# Reshaping a nanobody against a HigA family antitoxin

Our target was a HigA family addiction module antitoxin from Lactobacillaceae.

The target sequence: MLKNNIPTPKLSEILYEEFMVPLNVSIKMIARATNESTSIIQDILNDKKKITVNISTGLGKLFGVSPKYFFNIQNEIELRNTKYMSTTKTSIPKNKGMLVLIN

The starting nanobody, numbered sequentially like the target: QVQLVESGGGLVQAGGTLKLSCAASGSISDINIMAWYRQAPGKQRELVASINILGNTLYADSVKGRFTISKDNAENTLYLRMNSLKPEDTAVYYCKAIRIGPIGPLSYWGQGTQVTVSS

Co-folded model of the target and the binder:
Amino acid sequence: MLKNNIPTPKLSEILYEEFMVPLNVSIKMIARATNESTSIIQDILNDKKKITVNISTGLGKLFGVSPKYFFNIQNEIELRNTKYMSTTKTSIPKNKGMLVLIN
Amino acid sequence: QVQLVESGGGLVQAGGTLKLSCAASGSISDINIMAWYRQAPGKQRELVASINILGNTLYADSVKGRFTISKDNAENTLYLRMNSLKPEDTAVYYCKAIRIGPIGPLSYWGQGTQVTVSS
Repeated sequence: MLKNNIPTPKLSEILYEEFMVPLNVSIKMIARATNESTSIIQDILNDKKKITVNISTGLGKLFGVSPKYFFNIQNEIELRNTKYMSTTKTSIPKNKGMLVLIN
Repeated sequence: QVQLVESGGGLVQAGGTLKLSCAASGSISDINIMAWYRQAPGKQRELVASINILGNTLYADSVKGRFTISKDNAENTLYLRMNSLKPEDTAVYYCKAIRIGPIGPLSYWGQGTQVTVSS
């Protein structure tokens, strides 16, 4: 039985590896920018909680992207984690799974 | 492609002031984040300050209140004004730009400029 083994990145991996590490942004900085507790931000990074639209807005202000940028990434990942994802036109970038957002 | 060239480094006595410039080969108006990093001999490169496309800034604790990051979109130039310089600020200073496009984030680095602070 053949399975699709192409990995879909987690939102937490994108946030940590592509944004936090390169810019030396801490959990405390994100908590302040999103007006959330550090516990909630840690849960998001551990894949225990999803980001809300309000959290995505704070991340957008912090990193200089649209308010919807991270929320749209989360939604695209969730769509790809269903068995129906093979029909989407969105490509996954080779750079550690950064998603190309089609508006 | 964005090419970045730093200038303004040099030798300065402790307590002095320097202003670093980073000239970009093209428009910086769509660059999401621009930043200054530094690397002292035998140490890892560390973030000094960043400014994003919305004008929001971040500073390392060691430079808060002494350093000011700014940019001029019309001149395609990033600046770092360094006041009250200390010998601990001695390092090669690097400019970095991050553009977040349809295929994800892309980073561009300058070549670096040496800052030396004597006691």

Every structure and every effect on binding described here was computed, not measured in an experiment.

## 1. Gly104Gln

We began in the nanobody's CDR3 loop with Gly104Gln, where the glycine had no steady contact with the target. Between this mutant and the current lead, which was still the starting design, the predicted better binder was the lead, by a wide margin. The mutant could not be placed reliably on the target, and the contacts offered no explanation.

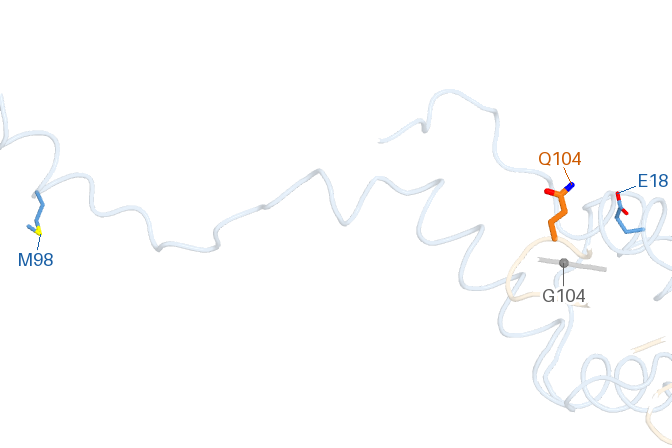
Gly104Gln near target Glu18 and Met98, with the old side chain gray, the new one orange and target residues blue. The close-ups each come from a single predicted structure, whose polar contacts are dashed; the text counts only contacts that most of the models share.

## 2. Ile33Thr

Next came Ile33Thr in CDR1, where the isoleucine rested against the target's Leu23 and Phe63. One would have expected this mutant to bind far more weakly than the current lead. No dependable pose emerged. Threonine is shorter and carries a hydroxyl, so it probably fitted this greasy patch poorly.

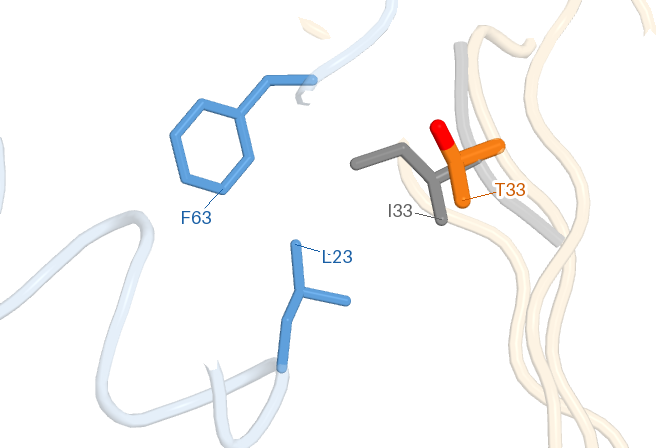
Ile33Thr laid onto the earlier pose, with target Leu23 and Phe63.

## 3. Ile33Val/Leu54Asn

Ile33Val/Leu54Asn changed that same isoleucine along with a CDR2 leucine that lay against target Lys61. For this pair, the model expected binding to fall steeply. The mutant's position on the target was uncertain. Both swaps removed hydrophobic surface, a plausible cause, but we could not divide the blame.

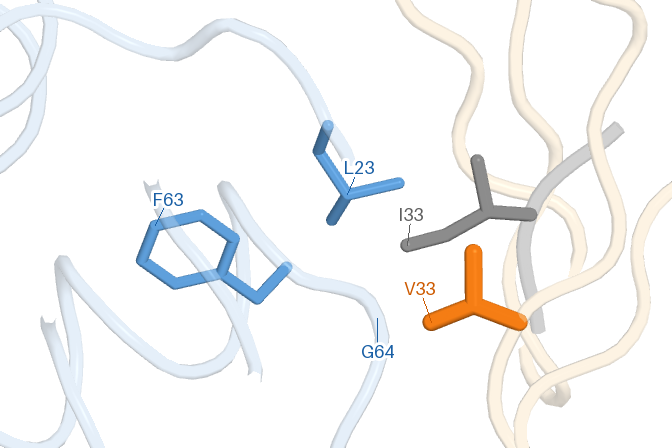
Ile33Val with target Leu23, Phe63 and Gly64.

## 4. Gly101Leu

Gly101Leu added a side chain at a CDR3 position with no consistent target contact. Of the mutant and the current lead, neither was predicted to be the better binder. The leucine only grazed target Tyr69, presumably burying too little surface to matter, and the lead stayed in place.

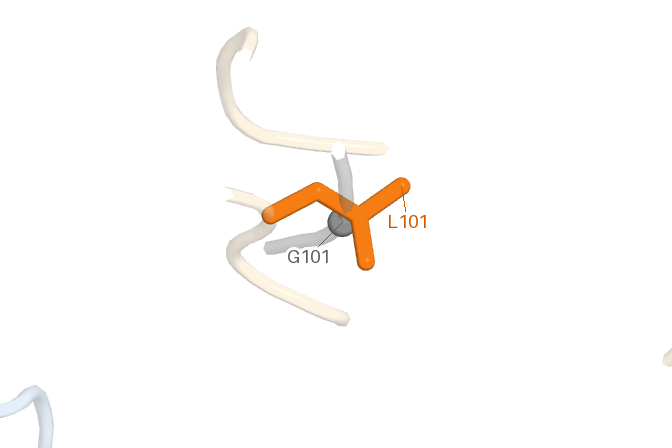
Gly101Leu, with no target residue close enough to be drawn.

## 5. Leu54Phe

Leu54Phe returned to the CDR2 leucine beside target Lys61. One would have expected this mutant to bind more tightly than the current lead. The phenylalanine kept the Lys61 contact and also reached the target's Gly64 and Val65. A broad, flat ring likely covered more of this surface, where glycine leaves the backbone exposed. This mutant became the lead.

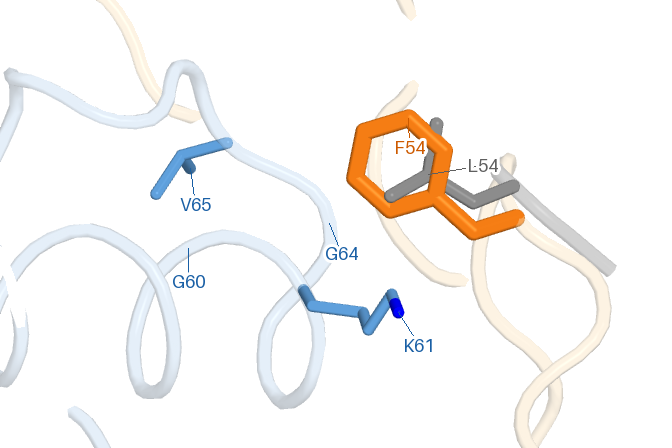
Leu54Phe with target Gly60, Lys61, Gly64 and Val65.

## 6. Asn52Gln/Gly104Asp

Now consider Asn52Gln/Gly104Asp. In CDR2, Asn52 hydrogen-bonded to the backbone of target Lys61 and Leu62 and sat against Gly64, while the nanobody's Gly104 just brushed target Tyr69 in this lead. The model expected binding to drop sharply. It found no convincing arrangement for the complex. A longer amide could have upset the hydrogen bonds, or the new charge could have been unwelcome; this mutant alone could not tell us which.

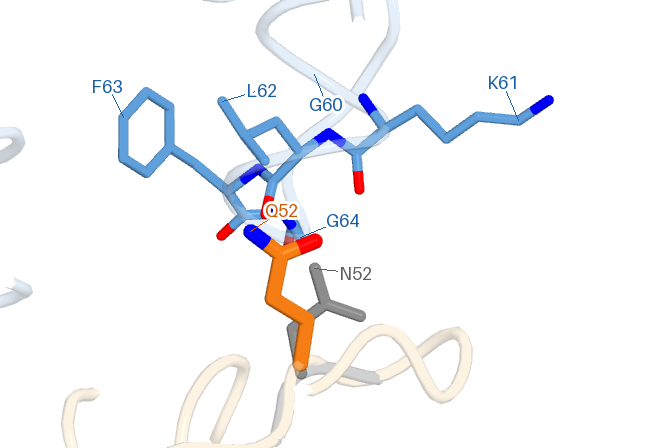
Asn52Gln laid onto the earlier pose, with target Lys61, Leu62, Phe63 and Gly64.

## 7. Ile33Leu

Ile33Leu put an isomer in place of the CDR1 residue touching target Leu23 and Phe63. Of the two designs, the current lead was predicted to bind far better. The mutant had no well-defined pose. Leucine matches isoleucine in size and greasiness but branches farther from the backbone. Taken with threonine, this suggested that the site needed isoleucine's particular shape.

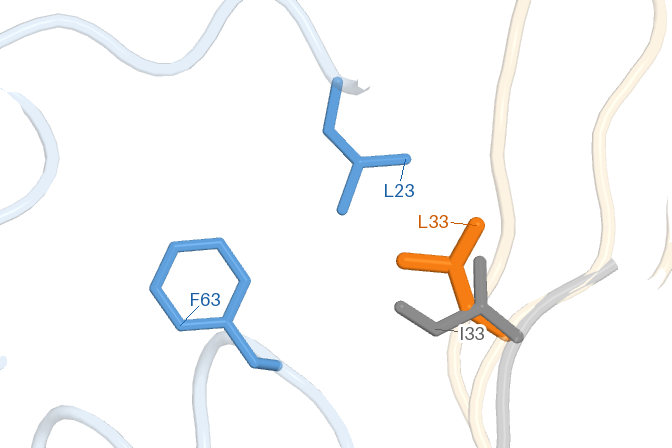
Ile33Leu laid onto the earlier pose, with target Leu23 and Phe63.

## 8. Asn32Ile/Ile100Tyr

Asn32Ile/Ile100Tyr touched two loops. Asn32 in CDR1 hydrogen-bonded to the backbone of target Gly64, and Ile100 in CDR3 nestled against target Phe19, Val65 and Tyr69. One would have expected much weaker binding than with the current lead. The model could not settle on a placement. Isoleucine's side chain cannot form that hydrogen bond, and tyrosine may have crowded the hydrophobic site, so either swap could have been responsible.

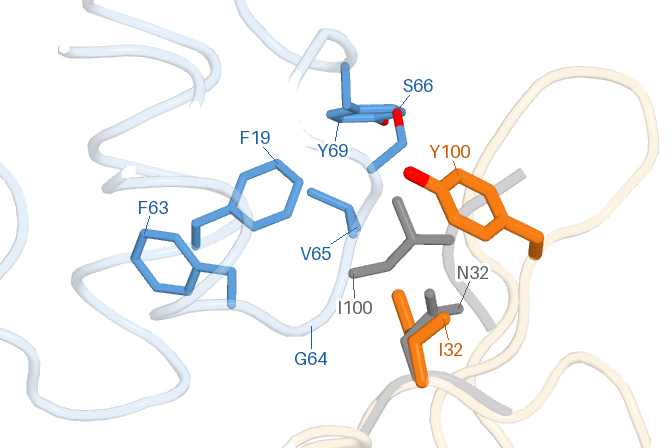
Asn32Ile/Ile100Tyr laid onto the earlier pose, with target Phe19, Gly64, Val65 and Tyr69.

## 9. Pro105Ile

Pro105Ile replaced a CDR3 proline that, in the current lead, leaned on target Glu18 and Phe19. Here the model expected binding to rise. The isoleucine touched the same residues, so new partners did not explain the gain. Perhaps it fitted them more closely, or removing proline's ring freed the backbone. We carried it forward alongside Phe54.

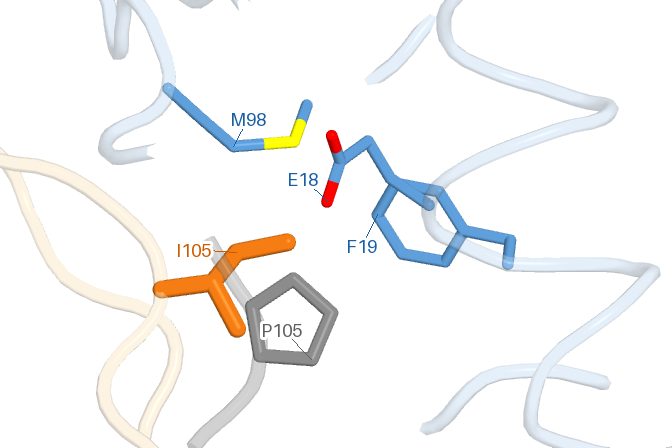
Pro105Ile with target Glu18, Phe19 and Met98.

## 10. Ile103Arg

Ile103Arg introduced a charge at a CDR3 position that had no lasting target contact in the current lead. Between mutant and lead, the prediction favored neither. The arginine made only glancing contact with the target's Leu99 and Val100, apparently too little to help, and the swap was set aside.

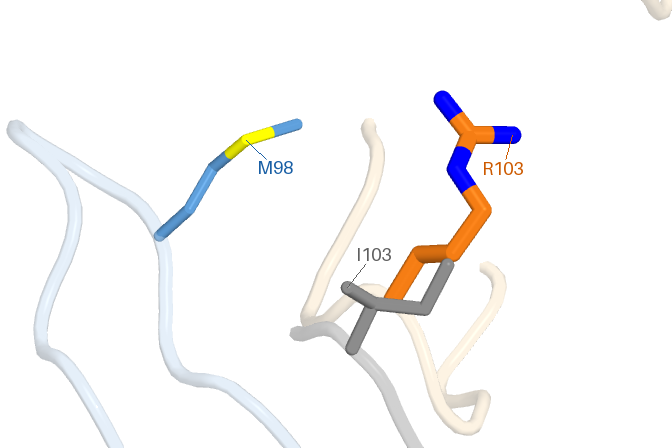
Ile103Arg near target Met98.

## 11. Asn32Gln/Ile100Lys

Asn32Gln/Ile100Lys revisited the nanobody's hydrogen bond to target Gly64 and its contact with target Phe19, Val65 and Tyr69. One would have expected this mutant to bind far less tightly than the current lead. It produced no trustworthy pose. Glutamine moves the amide outward, and lysine brings charge to a nonpolar site. Both were plausible costs, but neither was isolated.

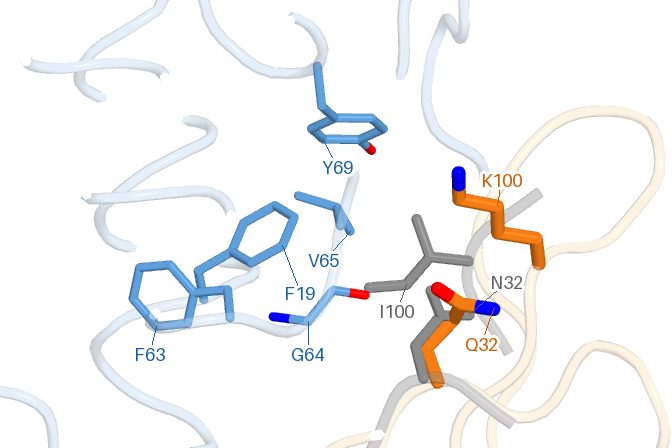
Asn32Gln/Ile100Lys laid onto the earlier pose, with target Phe19, Gly64, Val65 and Tyr69.

## 12. Lys96Phe

Lys96Phe sat at the base of CDR3, where the lysine lightly touched target Pro22. For this swap, the model expected a large fall in binding. The phenylalanine merely skimmed target Leu23. Such faint contacts did not account for the loss, although a rigid ring might have disturbed how the loop was supported.

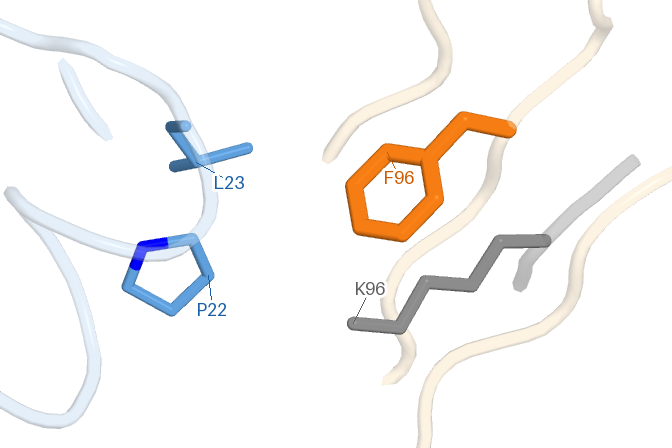
Lys96Phe with target Pro22 and Leu23.

## 13. Asn52Gln

Then came Asn52Gln by itself, at the CDR2 residue bonded to the backbone of target Lys61 and Leu62. Of the two designs, the current lead was by far the better predicted binder. The mutant could not be positioned with confidence. Those target residues lie near the end of a helix, where backbone carbonyls are often available, and one extra methylene probably put the amide out of register. This swap could therefore have explained the sixth mutant without any contribution from Asp104.

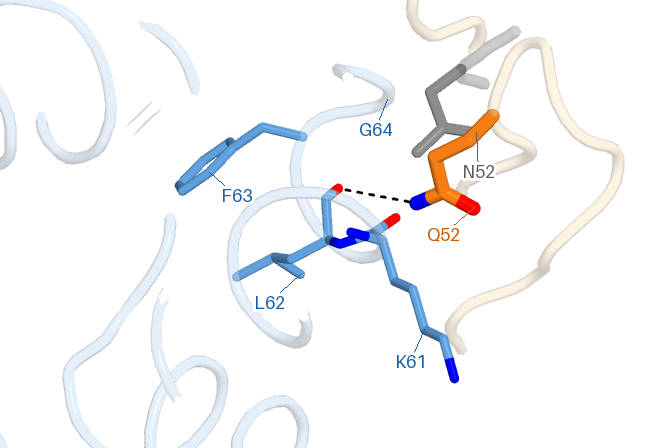
Asn52Gln with target Lys61, Leu62, Phe63 and Gly64.

## 14. Ile100Pro/Ile105Val

Ile100Pro/Ile105Val shortened two CDR3 side chains: Ile100, against target Phe19, Val65 and Tyr69, and Ile105, against target Glu18 and Phe19. One would have expected weaker binding than with the current lead. Pro100 kept Val65 and Tyr69 but lost Phe19, while Val105 kept its partners and added a backbone hydrogen bond to Glu18.

Elsewhere, the nanobody's Gly101 backbone bonded to target Tyr69, and its Ile103 reached target Pro9 and Glu76, but its Phe54 left target Val65. The lost hydrophobic contacts seemed to outweigh the additions, though we could not assign that to one swap.

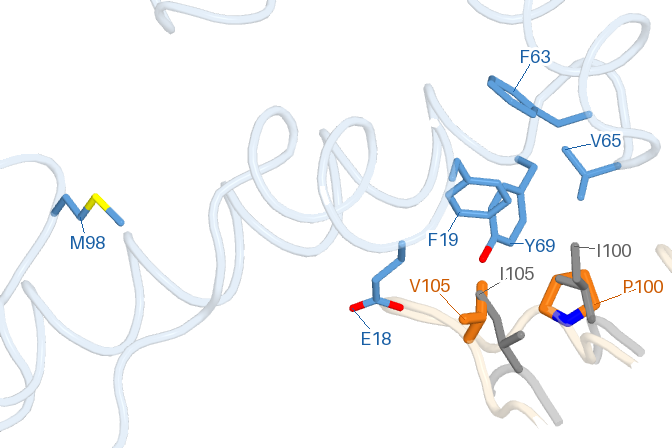
Ile100Pro/Ile105Val with target Glu18, Phe19, Val65 and Tyr69.

## 15. Asn32Tyr

Asn32Tyr changed only the CDR1 residue that hydrogen-bonded to the backbone of target Gly64. The model expected binding to fall a long way. No reliable complex formed in the prediction. Tyrosine's hydroxyl sits much farther out than asparagine's amide, so the position probably needed a short hydrogen-bonding side chain. That reading also fitted the paired mutants carrying isoleucine or glutamine here.

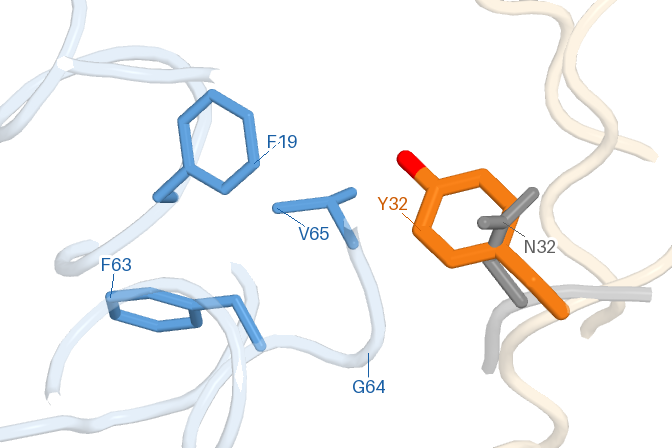
Asn32Tyr laid onto the earlier pose, with target Phe19, Phe63, Gly64 and Val65.

## 16. Gly101Thr

Gly101Thr placed a small polar side chain in CDR3, where the glycine had no regular target partner. Neither the mutant nor the current lead came out ahead in predicted binding. Like leucine before it, threonine scarcely reached target Tyr69, suggesting that side chains here had little to engage. We kept the glycine.

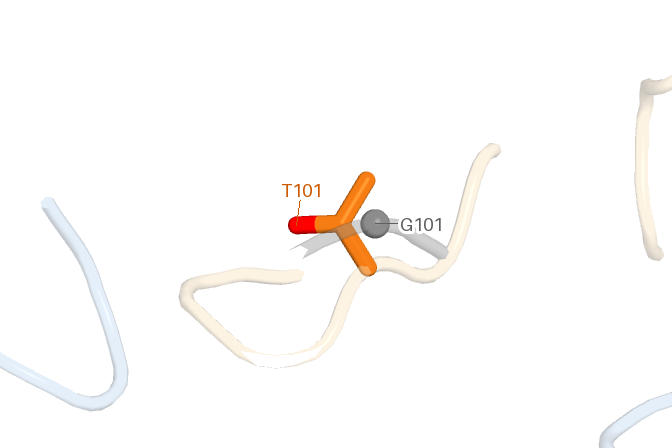
Gly101Thr, with no target residue near enough to be drawn.

## 17. Gly104Tyr

Gly104Tyr put a large ring on a CDR3 glycine that lacked steady target contact in the current lead. One would have expected this mutant to bind about as tightly as the lead. The tyrosine only brushed target Met98 and Leu99, and it was not kept. Its tolerance argued against bulk alone as the trouble with glutamine, although the lead had changed since then.

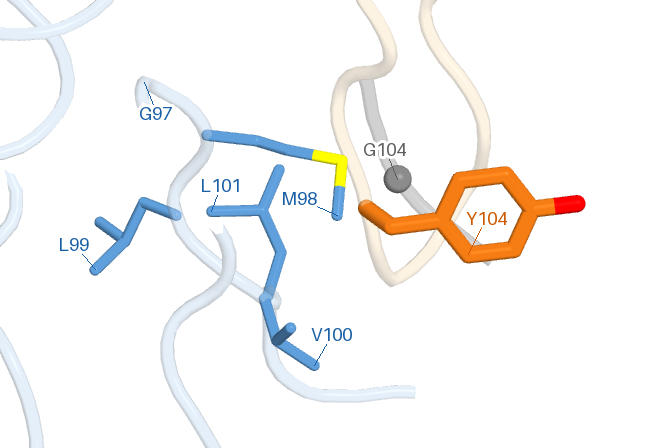
Gly104Tyr with target Met98, Leu99, Val100 and Leu101.

## 18. Ile103Arg/Gly104Ser

Ile103Arg/Gly104Ser changed neighboring CDR3 residues, neither of which held a steady target contact. For this pair, the model expected binding to rise. Arg103 formed a backbone-to-backbone hydrogen bond with target Leu101 and also bonded to the backbone of target Ile102. Ser104 lightly touched target Leu99, Val100 and Leu101, and the nanobody's Gly101 gained a backbone hydrogen bond to target Tyr69.

Arginine alone had made no predicted difference, so serine evidently mattered, either by itself or together with arginine. It may have favored a loop shape that lined up with the target's strand. Both swaps were kept.

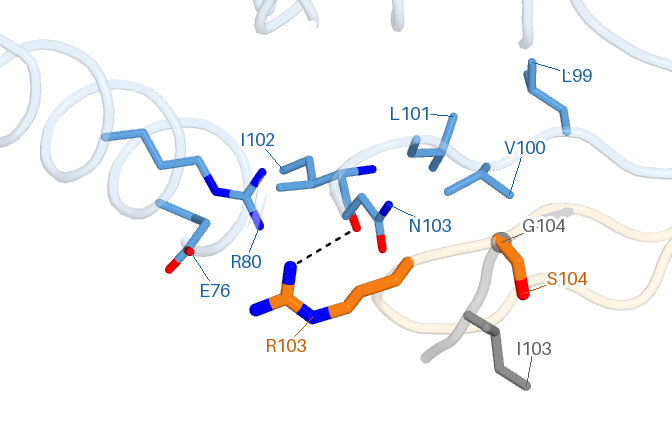
Ile103Arg/Gly104Ser, with the old binder laid onto the new pose, near target Leu99, Val100, Leu101 and Ile102.

## What the predictions favored

The best design carried Leu54Phe/Ile103Arg/Gly104Ser/Pro105Ile. It had a confidently modelled interface and was predicted to bind far better than the starting nanobody.

Its sequence: QVQLVESGGGLVQAGGTLKLSCAASGSISDINIMAWYRQAPGKQRELVASINIFGNTLYADSVKGRFTISKDNAENTLYLRMNSLKPEDTAVYYCKAIRIGPRSILSYWGQGTQVTVSS

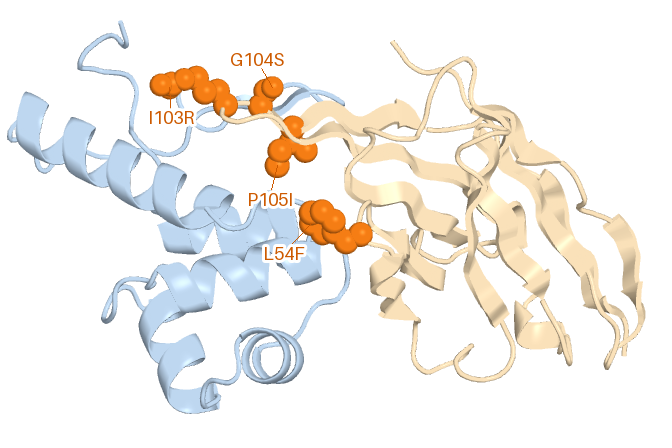
The whole final complex, with the target pale blue, the binder pale orange and the side chains that differ from the start as orange spheres.

So what did this target want? Around its helix end, from Lys61 to Gly64, the predictions favored short amides that reach the backbone, supplied by the nanobody's Asn32 and Asn52. Beside them, they favored an aromatic ring at nanobody position 54 and precisely isoleucine at 33, against target Leu23 and Phe63. Isoleucine also remained the choice at nanobody position 100, against target Phe19, Val65 and Tyr69, though alternatives were tested only in pairs. The framework's Tyr37 and Leu47, never varied, met target Pro22 and Leu23.

The predictions also favored a CDR3 able to run alongside the target's C-terminal strand. In the final model, the backbones of nanobody Arg103, Ile105 and Ser107 paired with target Leu101, Leu99 and Gly97, respectively. That arrangement went with serine beside the arginine and with isoleucine replacing proline at 105, where it touched target Phe19 and Leu101.

Side chains added at nanobody position 101 brought no predicted gain. The changes to avoid in the binder, by these predictions, were lengthening Asn52, enlarging Asn32, reshaping Ile33, shortening Ile100 and Ile105 together, and placing phenylalanine at 96 or glutamine at 104.